Student: The surface this binder covers combines a loop near the start of the target with a second loop and the helix that follows it. The target is the KTSC domain-containing protein from Methanoregula, and the binder is a small helical protein. These are the starting sequences.
Target: MSLVWHHRLSKQIQELGFDIDKETLVVTRNDGVRRFYGPVSYETYVQISRSSFPEYLIKEIIEGKVPQTGHRLPVKWAP
Starting binder: MSEARIRRTIRRMLRDFREHVRSLGPSPKGDRILRAIERLARGPTLETLEDFKAALGAAGLSVDSLAIEASDAMDALERRLRAQ

Here is the predicted structure of the unmutated complex.
């Protein structure tokens, strides 16, 4: 219940979200798939959300370094 | 977007990006990006803009990877340079 969101972070990232209680970062790209990564500190979420180059930070400190804990397909892909 | 806002936005983006690249330590990819940042900051031309885009591409990134305002400023800069 402690979710924060930043919409349209870049032309390639529709949403960046953070679940404070679960320490989970949510990255939604243009395919609409939400990918969950954790554990991620709140400070790291803030750093990415304020960055002029969020994709560089995500690639360098999240992808391949922080476990992906799940994903959710967009509603229009679900039957 | 005004010319003053374009310059301000791009300078801010280059400063932030330089800090991010430097914080991750030296690497050939990072060094190429830092050189492209310096050239674009020194003088925005079609050549320095294309060199910057090529450095991003070598890292698997593009202008579209920037925060929205920075992406828009880069597109506006390119349009102005091509109109000269």
């Amino acid at each position: 219940m402690s979710l924060v969101w930043h919409h349209r972070l870049s032309k390639q990232i529709q949403e960046l979200g953070f679940d404070i209680d679960k320490e989970t970062l949510v990255v939604t790209r243009n395919d609409g798939v939400r990918r969950f990564y954790g554990p991620v500190s709140y400070e790291t979420y803030v750093q990415i959300s304020r960055s002029s180059f969020p994709e560089y930070l995500i690639k360098e400190i999240i992808e391949g370094k922080v476990p992906q804990t799940g994903h959710r397909l967009p509603v229009k892909w679900a039957p | 977007m005004s010319e003053a806002r374009i310059r301000r936005t791009i300078r801010r983006m280059l400063r932030d990006f330089r800090e991010h690249v430097r914080s991750l330590g030296p690497s050939p990819k990072g060094d190429r990006i830092l050189r492209a940042i310096e050239r674009l900051a020194r003088g925005p031309t079609l050549e320095t803009l294309e060199d910057f885009k090529a450095a991003l591409g070598a890292a698997g990134l593009s202008v579209d990877s920037l925060a929205i305002e920075a992406s828009d400023a880069m597109d506006a800069l390119e349009r102005r340079l091509r109109a000269q």
What holds the two together at the outset?

Tutor: The target's first loop offers positive charge at Arg8 and Lys11, with Gln12 beside them. Its second loop presents Ser51, Ser52 and the aromatic Phe53, and its helix adds Tyr56, Leu57, Lys59 and Glu60. On the binder, helix 1 lies along Ser52, Phe53 and Tyr56 through Met13, Asp16, Phe17, His20, Val21 and Leu24. The loop from Gly60 to Ala67 reaches both target loops, and helix 4 sets Asp72 and Asp75 against Lys11. All of this is modelled: poses and changes in binding alike come from a structure prediction model's view of the interface, not from lab work.

Student: Trial 1 is T9I, which puts a greasy side chain on helix 1 in place of a small polar one. What happens?

Tutor: The modelled interaction stays level, so the working design remains the starting one. Neither Thr9 nor Ile9 has a lasting contact with the target. That probably explains the indifference: a side chain that meets nothing has little to gain or lose there.

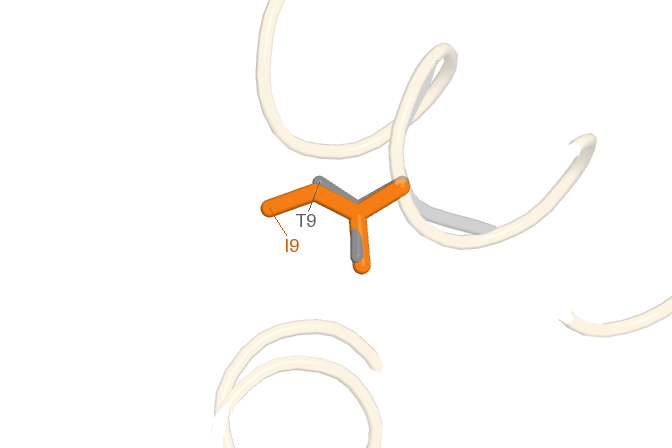
T9I in close-up, with the old side chain gray and the new one orange; the target's residues would be blue, but none is close enough to be drawn. These views use one predicted model apiece and draw its polar contacts as dashes; some don't hold up in repeat predictions, and the text doesn't count them.

Student: Trial 2 is R12I, also on helix 1. Does removing a positive charge matter?

Tutor: Not noticeably; the predicted interaction is about as strong as before, and the mutation is not carried forward. Arg12 only grazes the target's Ser52, and Ile12 does the same. With so slight a contact on either side of the change, the charge seems to do little work here.

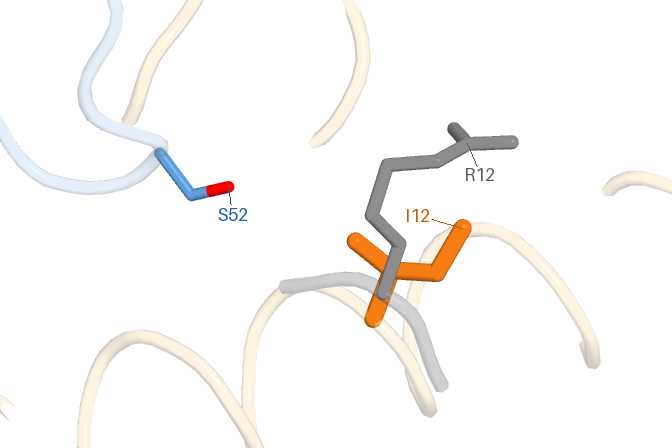
R12I in close-up, with the target's Ser52.

Student: Trial 3 is L61N, in the loop between helices 3 and 4. How does a polar side chain of similar size fare?

Tutor: The modelled interaction gets far weaker, and Leu61 stays. In the working design Leu61 lies against the target's Phe53, Glu55, Tyr56 and Lys59. With Asn61 the model no longer places the binder reliably, so no new contacts can be read. A likely reason is polarity: asparagine is a poor substitute for leucine beside aromatic rings.

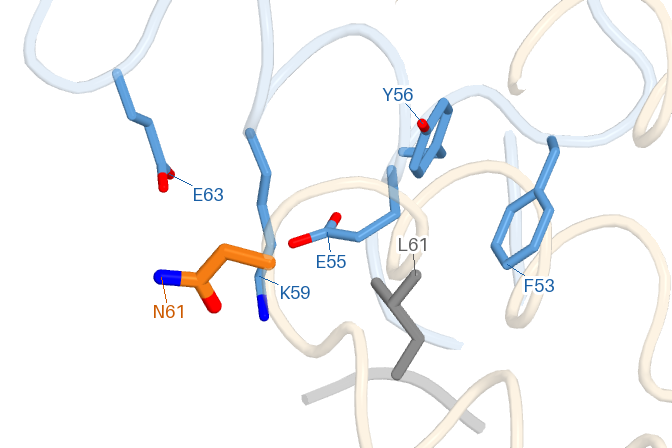
L61N in close-up, the variant laid onto the earlier design's pose, with the target's Phe53, Glu55, Tyr56, Lys59 and Glu63.

Student: Trial 4 is K29D on helix 2, a full reversal of charge. Which way does it go?

Tutor: The interaction becomes far stronger in the model, so K29D joins the working design. The local contacts don't explain it. Lys29 lightly touches the target's Glu60, an opposite charge, while Asp29 has no steady contact. Elsewhere, Met13 now reaches Phe53, Asp16 bonds to the backbone of Ser52 and Leu24 meets Ile61, but His20, Val21 and Leu24 lose Tyr56. The binder has shifted slightly, and why that pays so well remains open.

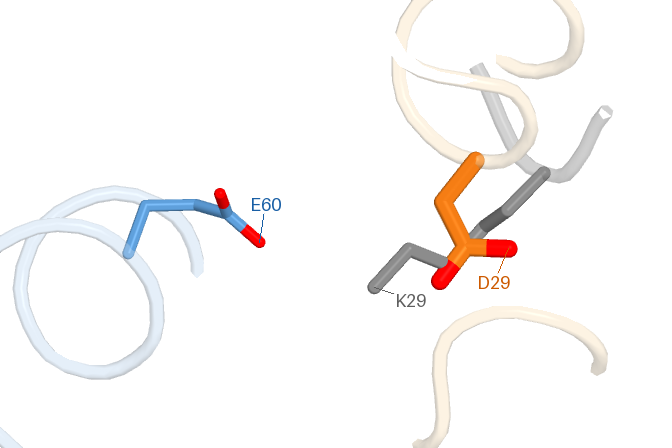
K29D in close-up, with the target's Glu60.

Student: Trial 5 pairs G60N with D64S, both in the loop before helix 4. What does the pair do?

Tutor: It leaves the predicted interaction far weaker, and neither mutation is kept. Gly60 only brushes the target's Lys59, whereas Asp64 lies against Lys11 and Gln12 and shares a backbone-to-backbone hydrogen bond with Lys11. The changed loop gives no dependable pose. Losing a negative charge beside Lys11 may contribute, but the two mutations are never separated, so the blame can't be assigned.

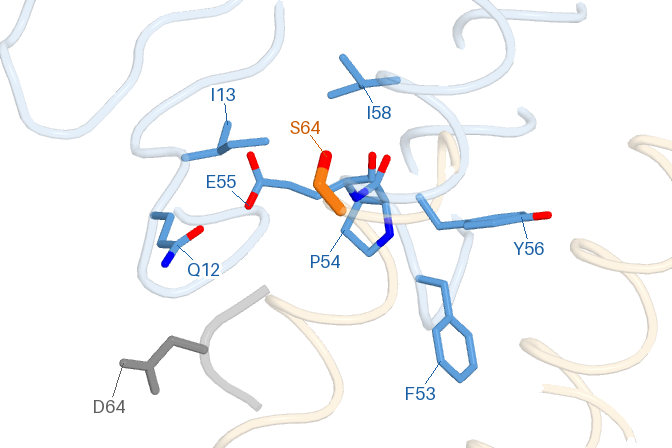
D64S in close-up, the variant laid onto the earlier design's pose, with the target's Gln12, Ile13, Phe53, Pro54, Glu55, Tyr56 and Ile58.

Student: Trial 6 is E78D, near the end of helix 4. It keeps the charge and shortens the side chain. Is there any effect?

Tutor: Yes, the modelled interaction gets stronger, and E78D is carried forward alongside K29D. The contacts offer no explanation: neither Glu78 nor Asp78 holds on to any target residue. It is safest to record the gain without a mechanism.

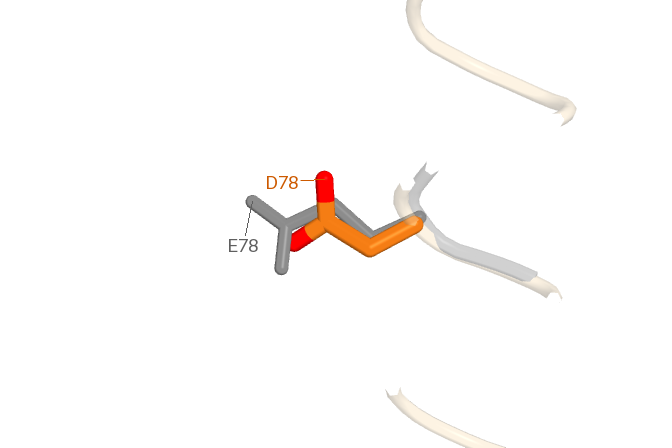
E78D in close-up; no target residue is close enough to be drawn.

Student: Trial 7 is M13F on helix 1, swapping a flexible side chain for an aromatic one. How does the model take it?

Tutor: It predicts a far weaker interaction, so Met13 stays. Met13 rests on the target's Ser52 and Phe53. Once Phe13 replaces it, the model can't settle on a trustworthy arrangement. Phenylalanine is bulkier and more rigid, and it may simply not fit the space methionine fills, though an unsettled pose can't confirm that.

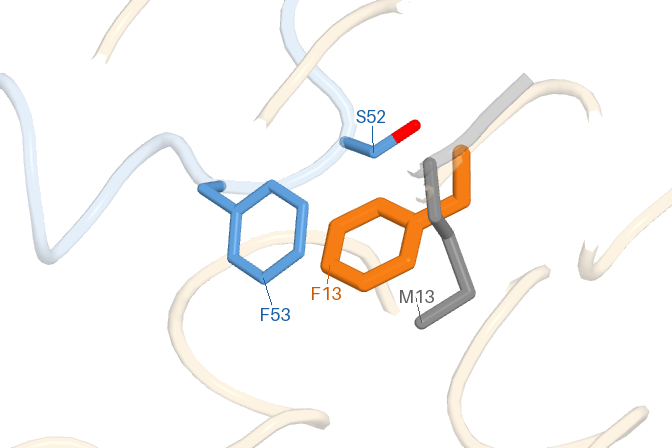
M13F in close-up, the variant laid onto the earlier design's pose, with the target's Ser52 and Phe53.

Student: Trial 8 is S62D, which adds a negative charge to the binder's loop. Does it help?

Tutor: No; the interaction weakens greatly in the model, and Ser62 is retained. Ser62 has no steady contact, while Asp62 gains a hydrogen bond to the target's Gln12. Yet Asp16 loses its hydrogen bonds to Ser52, and Met13 leaves Phe53, even as His20 picks up Phe53 and Val21 and Leu24 return to Tyr56. The new bond probably costs more than it brings, because helix 1 gives up its hold on Ser52.

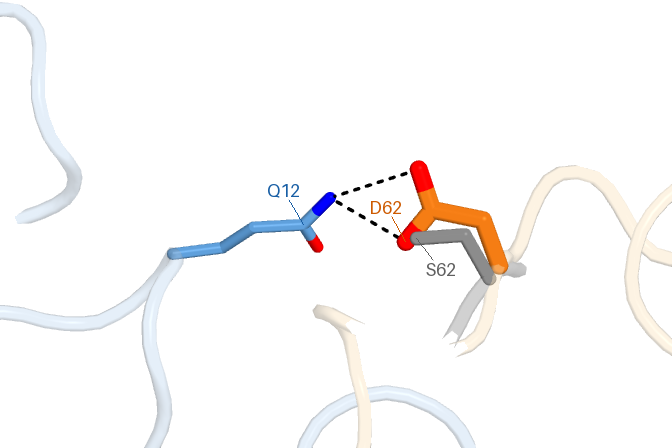
S62D in close-up, with the target's Gln12.

Student: Trial 9 combines F17Q on helix 1 with A67S at the end of the binder's loop. What is the result?

Tutor: The predicted interaction gets stronger, and both mutations enter the working design. Phe17 touches the target's Phe53 and Tyr56; Gln17 keeps only Phe53. Position 67 looks the same before and after, lying against Ser52 with a backbone-to-backbone hydrogen bond. Nearby, His20 regains Tyr56 and Ser71 gains a hydrogen bond to Lys11, while Ile33 replaces Ile37 against Phe53. From this trial alone, neither mutation can claim the credit.

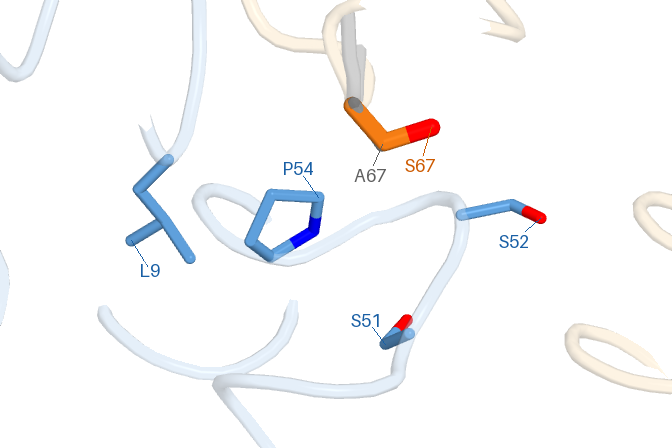
A67S in close-up, with the target's Leu9, Ser51, Ser52 and Pro54.

Student: Trial 10 is F52Y on helix 3, which adds just a hydroxyl to the ring. Is that tolerated?

Tutor: It is not: the modelled interaction becomes far weaker, and Phe52 stays. Phe52 lies against the target's Phe53, but Tyr52 has no steady contact at all. The added polar group probably suits this greasy spot badly.

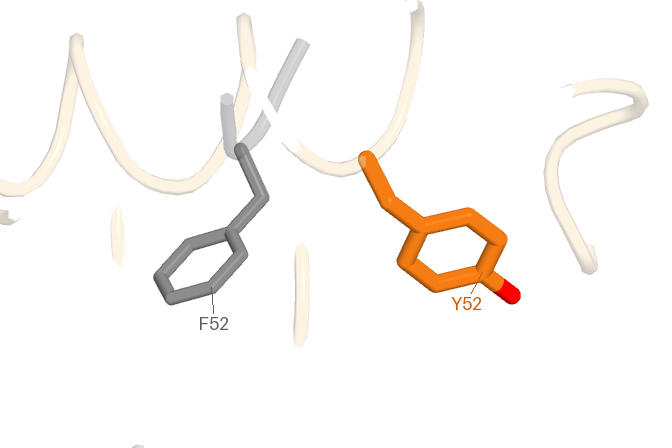
F52Y in close-up, the old binder laid onto the new pose; no target residue is close enough to be drawn.

Student: Trial 11 is L66Q, in the binder's loop. What does a polar side chain do here?

Tutor: It makes the predicted interaction far weaker, so Leu66 is kept. Both Leu66 and Gln66 touch the target's Phe53, but Met13 and Phe52 let go of that ring, and His20 moves from Tyr56 to Ser51. Met13's backbone does gain a hydrogen bond to Ser52, and Val21 gains Tyr56. Glutamine's polarity is a plausible reason that the cluster around Phe53 loosens.

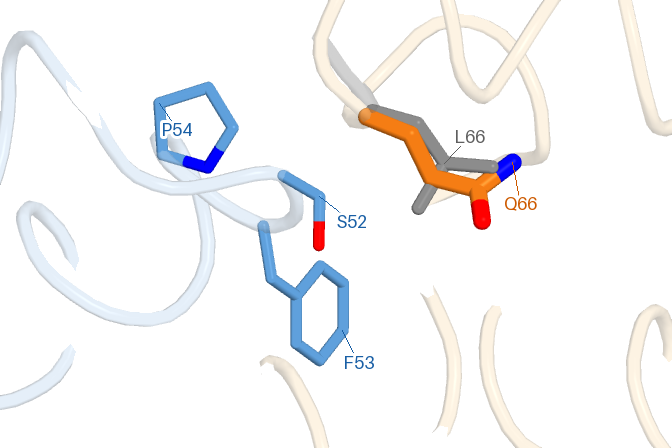
L66Q in close-up, with the target's Ser52, Phe53 and Pro54.

Student: Trial 12 is Q17F, restoring the original phenylalanine while Ser67 stays. Does this separate the earlier pair?

Tutor: It does. The modelled interaction is essentially unchanged, and the working design keeps Gln17. Phe17 recovers the target's Tyr56 alongside Phe53, but His20 loses Tyr56 and Ile37 takes over from Ile33 at Phe53. These exchanges seem to balance. Since the design holds its strength without Gln17, the gain in trial 9 traces to A67S, even though the contacts at position 67 don't show why.

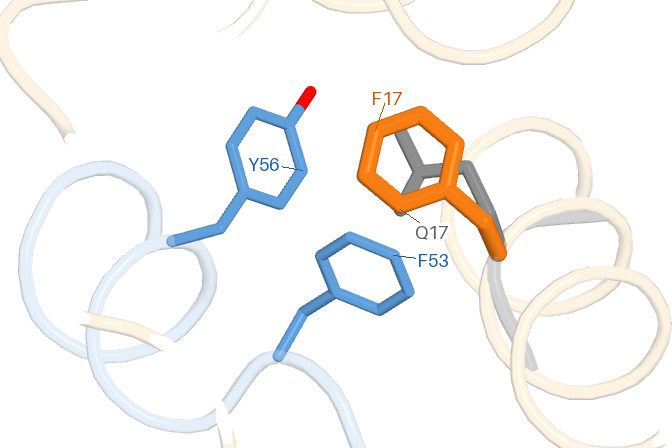
Q17F in close-up, with the target's Phe53 and Tyr56.

Student: Trial 13 brings two histidines, L56H on helix 3 and D72H on helix 4. How do they do together?

Tutor: Together they leave the interaction far weaker in the model, and both are dropped. Leu56 just skims the target's Phe53, while Asp72 forms a salt bridge with Lys11. The double mutant has no pose firm enough to read. Losing the negative charge opposite Lys11 is a reasonable suspect, but L56H may share the blame.

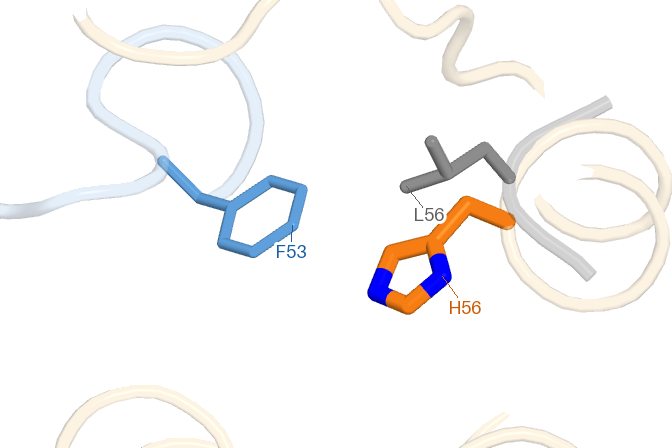
L56H in close-up, with the target's Phe53.

Student: Trial 14 is G30T on helix 2. Can a larger, polar side chain find a partner?

Tutor: It finds one, yet the predicted interaction gets weaker, and Gly30 remains. Gly30 barely meets the target's Tyr56, and Thr30 forms a hydrogen bond to it. In exchange, His20 and Ile33 come away from Tyr56, though Asp16, His20 and Ile37 gain Phe53 and Asp29 is no longer close to the like-charged Glu60. Perhaps the added bulk disturbs the contacts around Tyr56 more than one hydrogen bond repays.

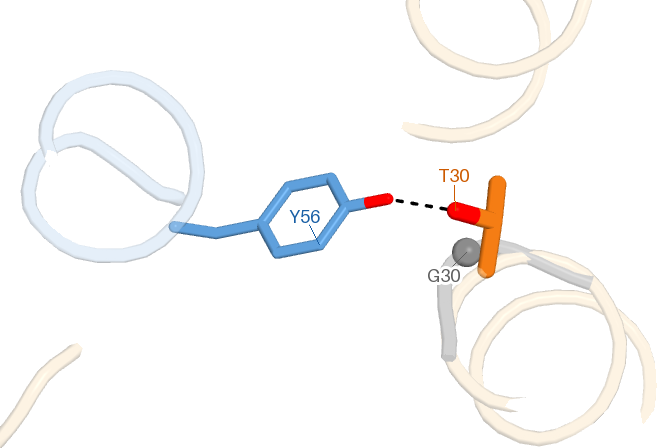
G30T in close-up, with the target's Tyr56.

Student: Trial 15 joins L66V with S67A, trimming one side chain and restoring the original alanine. What follows?

Tutor: A far weaker modelled interaction follows, so Leu66 and Ser67 both stay. Val66 still touches the target's Phe53, and Ala67 keeps its contact and backbone bond with Ser52. But Met13 and Phe52 lose Phe53, as they do with L66Q, and His20 again trades Tyr56 for Ser51, while Val21 gains Phe53 and Tyr56. Valine may be too small to support the cluster, although S67A came with it and the split is unknown.

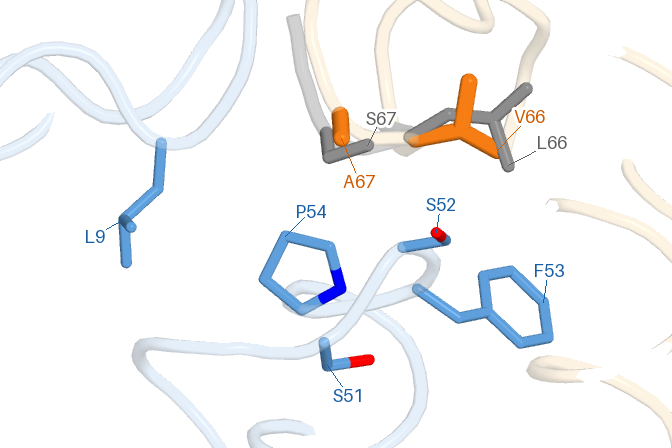
L66V and S67A in close-up, with the target's Leu9, Ser51, Ser52, Phe53 and Pro54.

Student: Trial 16 is I68K, at the start of helix 4. What does a positive charge do there?

Tutor: It weakens the predicted interaction, and Ile68 is kept. Ile68 lies against the target's Arg8, Ser10 and Lys11. Lys68 gives up that contact for a backbone-to-backbone hydrogen bond with Leu9, and Ser71 loses its bond to Lys11. Repulsion from Arg8 and Lys11 is the likely trouble.

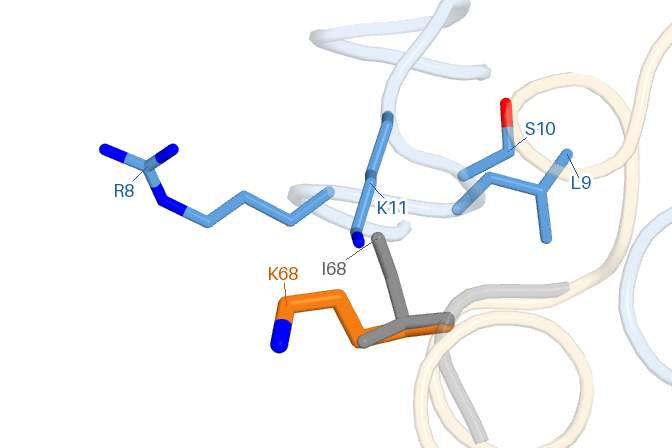
I68K in close-up, with the target's Arg8, Leu9, Ser10 and Lys11.

Student: Which design stands at the end, then?

Tutor: The one reached in trial 9, carrying K29D, E78D, F17Q and A67S. Its modelled interaction is far stronger than the starting design's, and its predicted pose is confident.
Final binder: MSEARIRRTIRRMLRDQREHVRSLGPSPDGDRILRAIERLARGPTLETLEDFKAALGAAGLSVDSLSIEASDAMDALDRRLRAQ

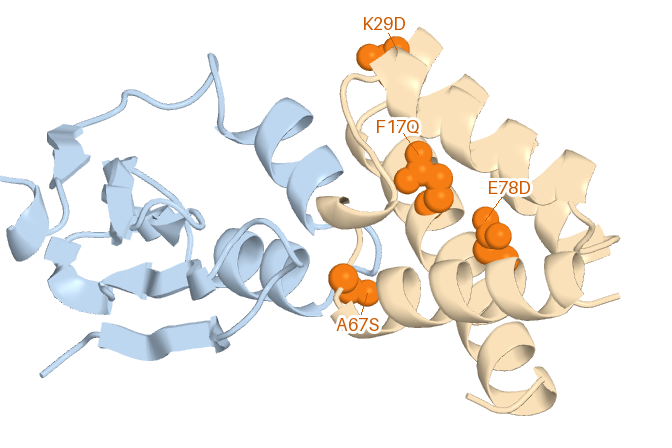
The whole final complex, with the target pale blue, the binder pale orange and the side chains that differ from the start shown as orange spheres.

Student: What does this target want from a binder?

Tutor: Above all, the predictions favor a well-fitted greasy cluster around the target's Phe53 and Tyr56. That means methionine at 13, phenylalanine at 52 and leucine at 61 and 66. Polar replacements at 52, 61 and 66 do badly, as does bulky phenylalanine at 13. Position 17 is more forgiving, accepting glutamine or phenylalanine.

Around Lys11, they favor negative charge from Asp64, Asp72 and Asp75, though 64 and 72 are changed only alongside other positions and 75 is never tested. Ile68 should stay greasy, since lysine there faces positive charge. Asp16 is worth protecting for its hydrogen bonds to Ser52, and serine suits 67.

Aspartate is favored at 29, where the final model shows a salt bridge with the target's Lys59, and at 78, for no visible reason. Glycine at 30 and serine at 62 are best left alone: their replacements gain a hydrogen bond, yet the interaction weakens. A new bond is a poor bargain if it disturbs the contacts around it.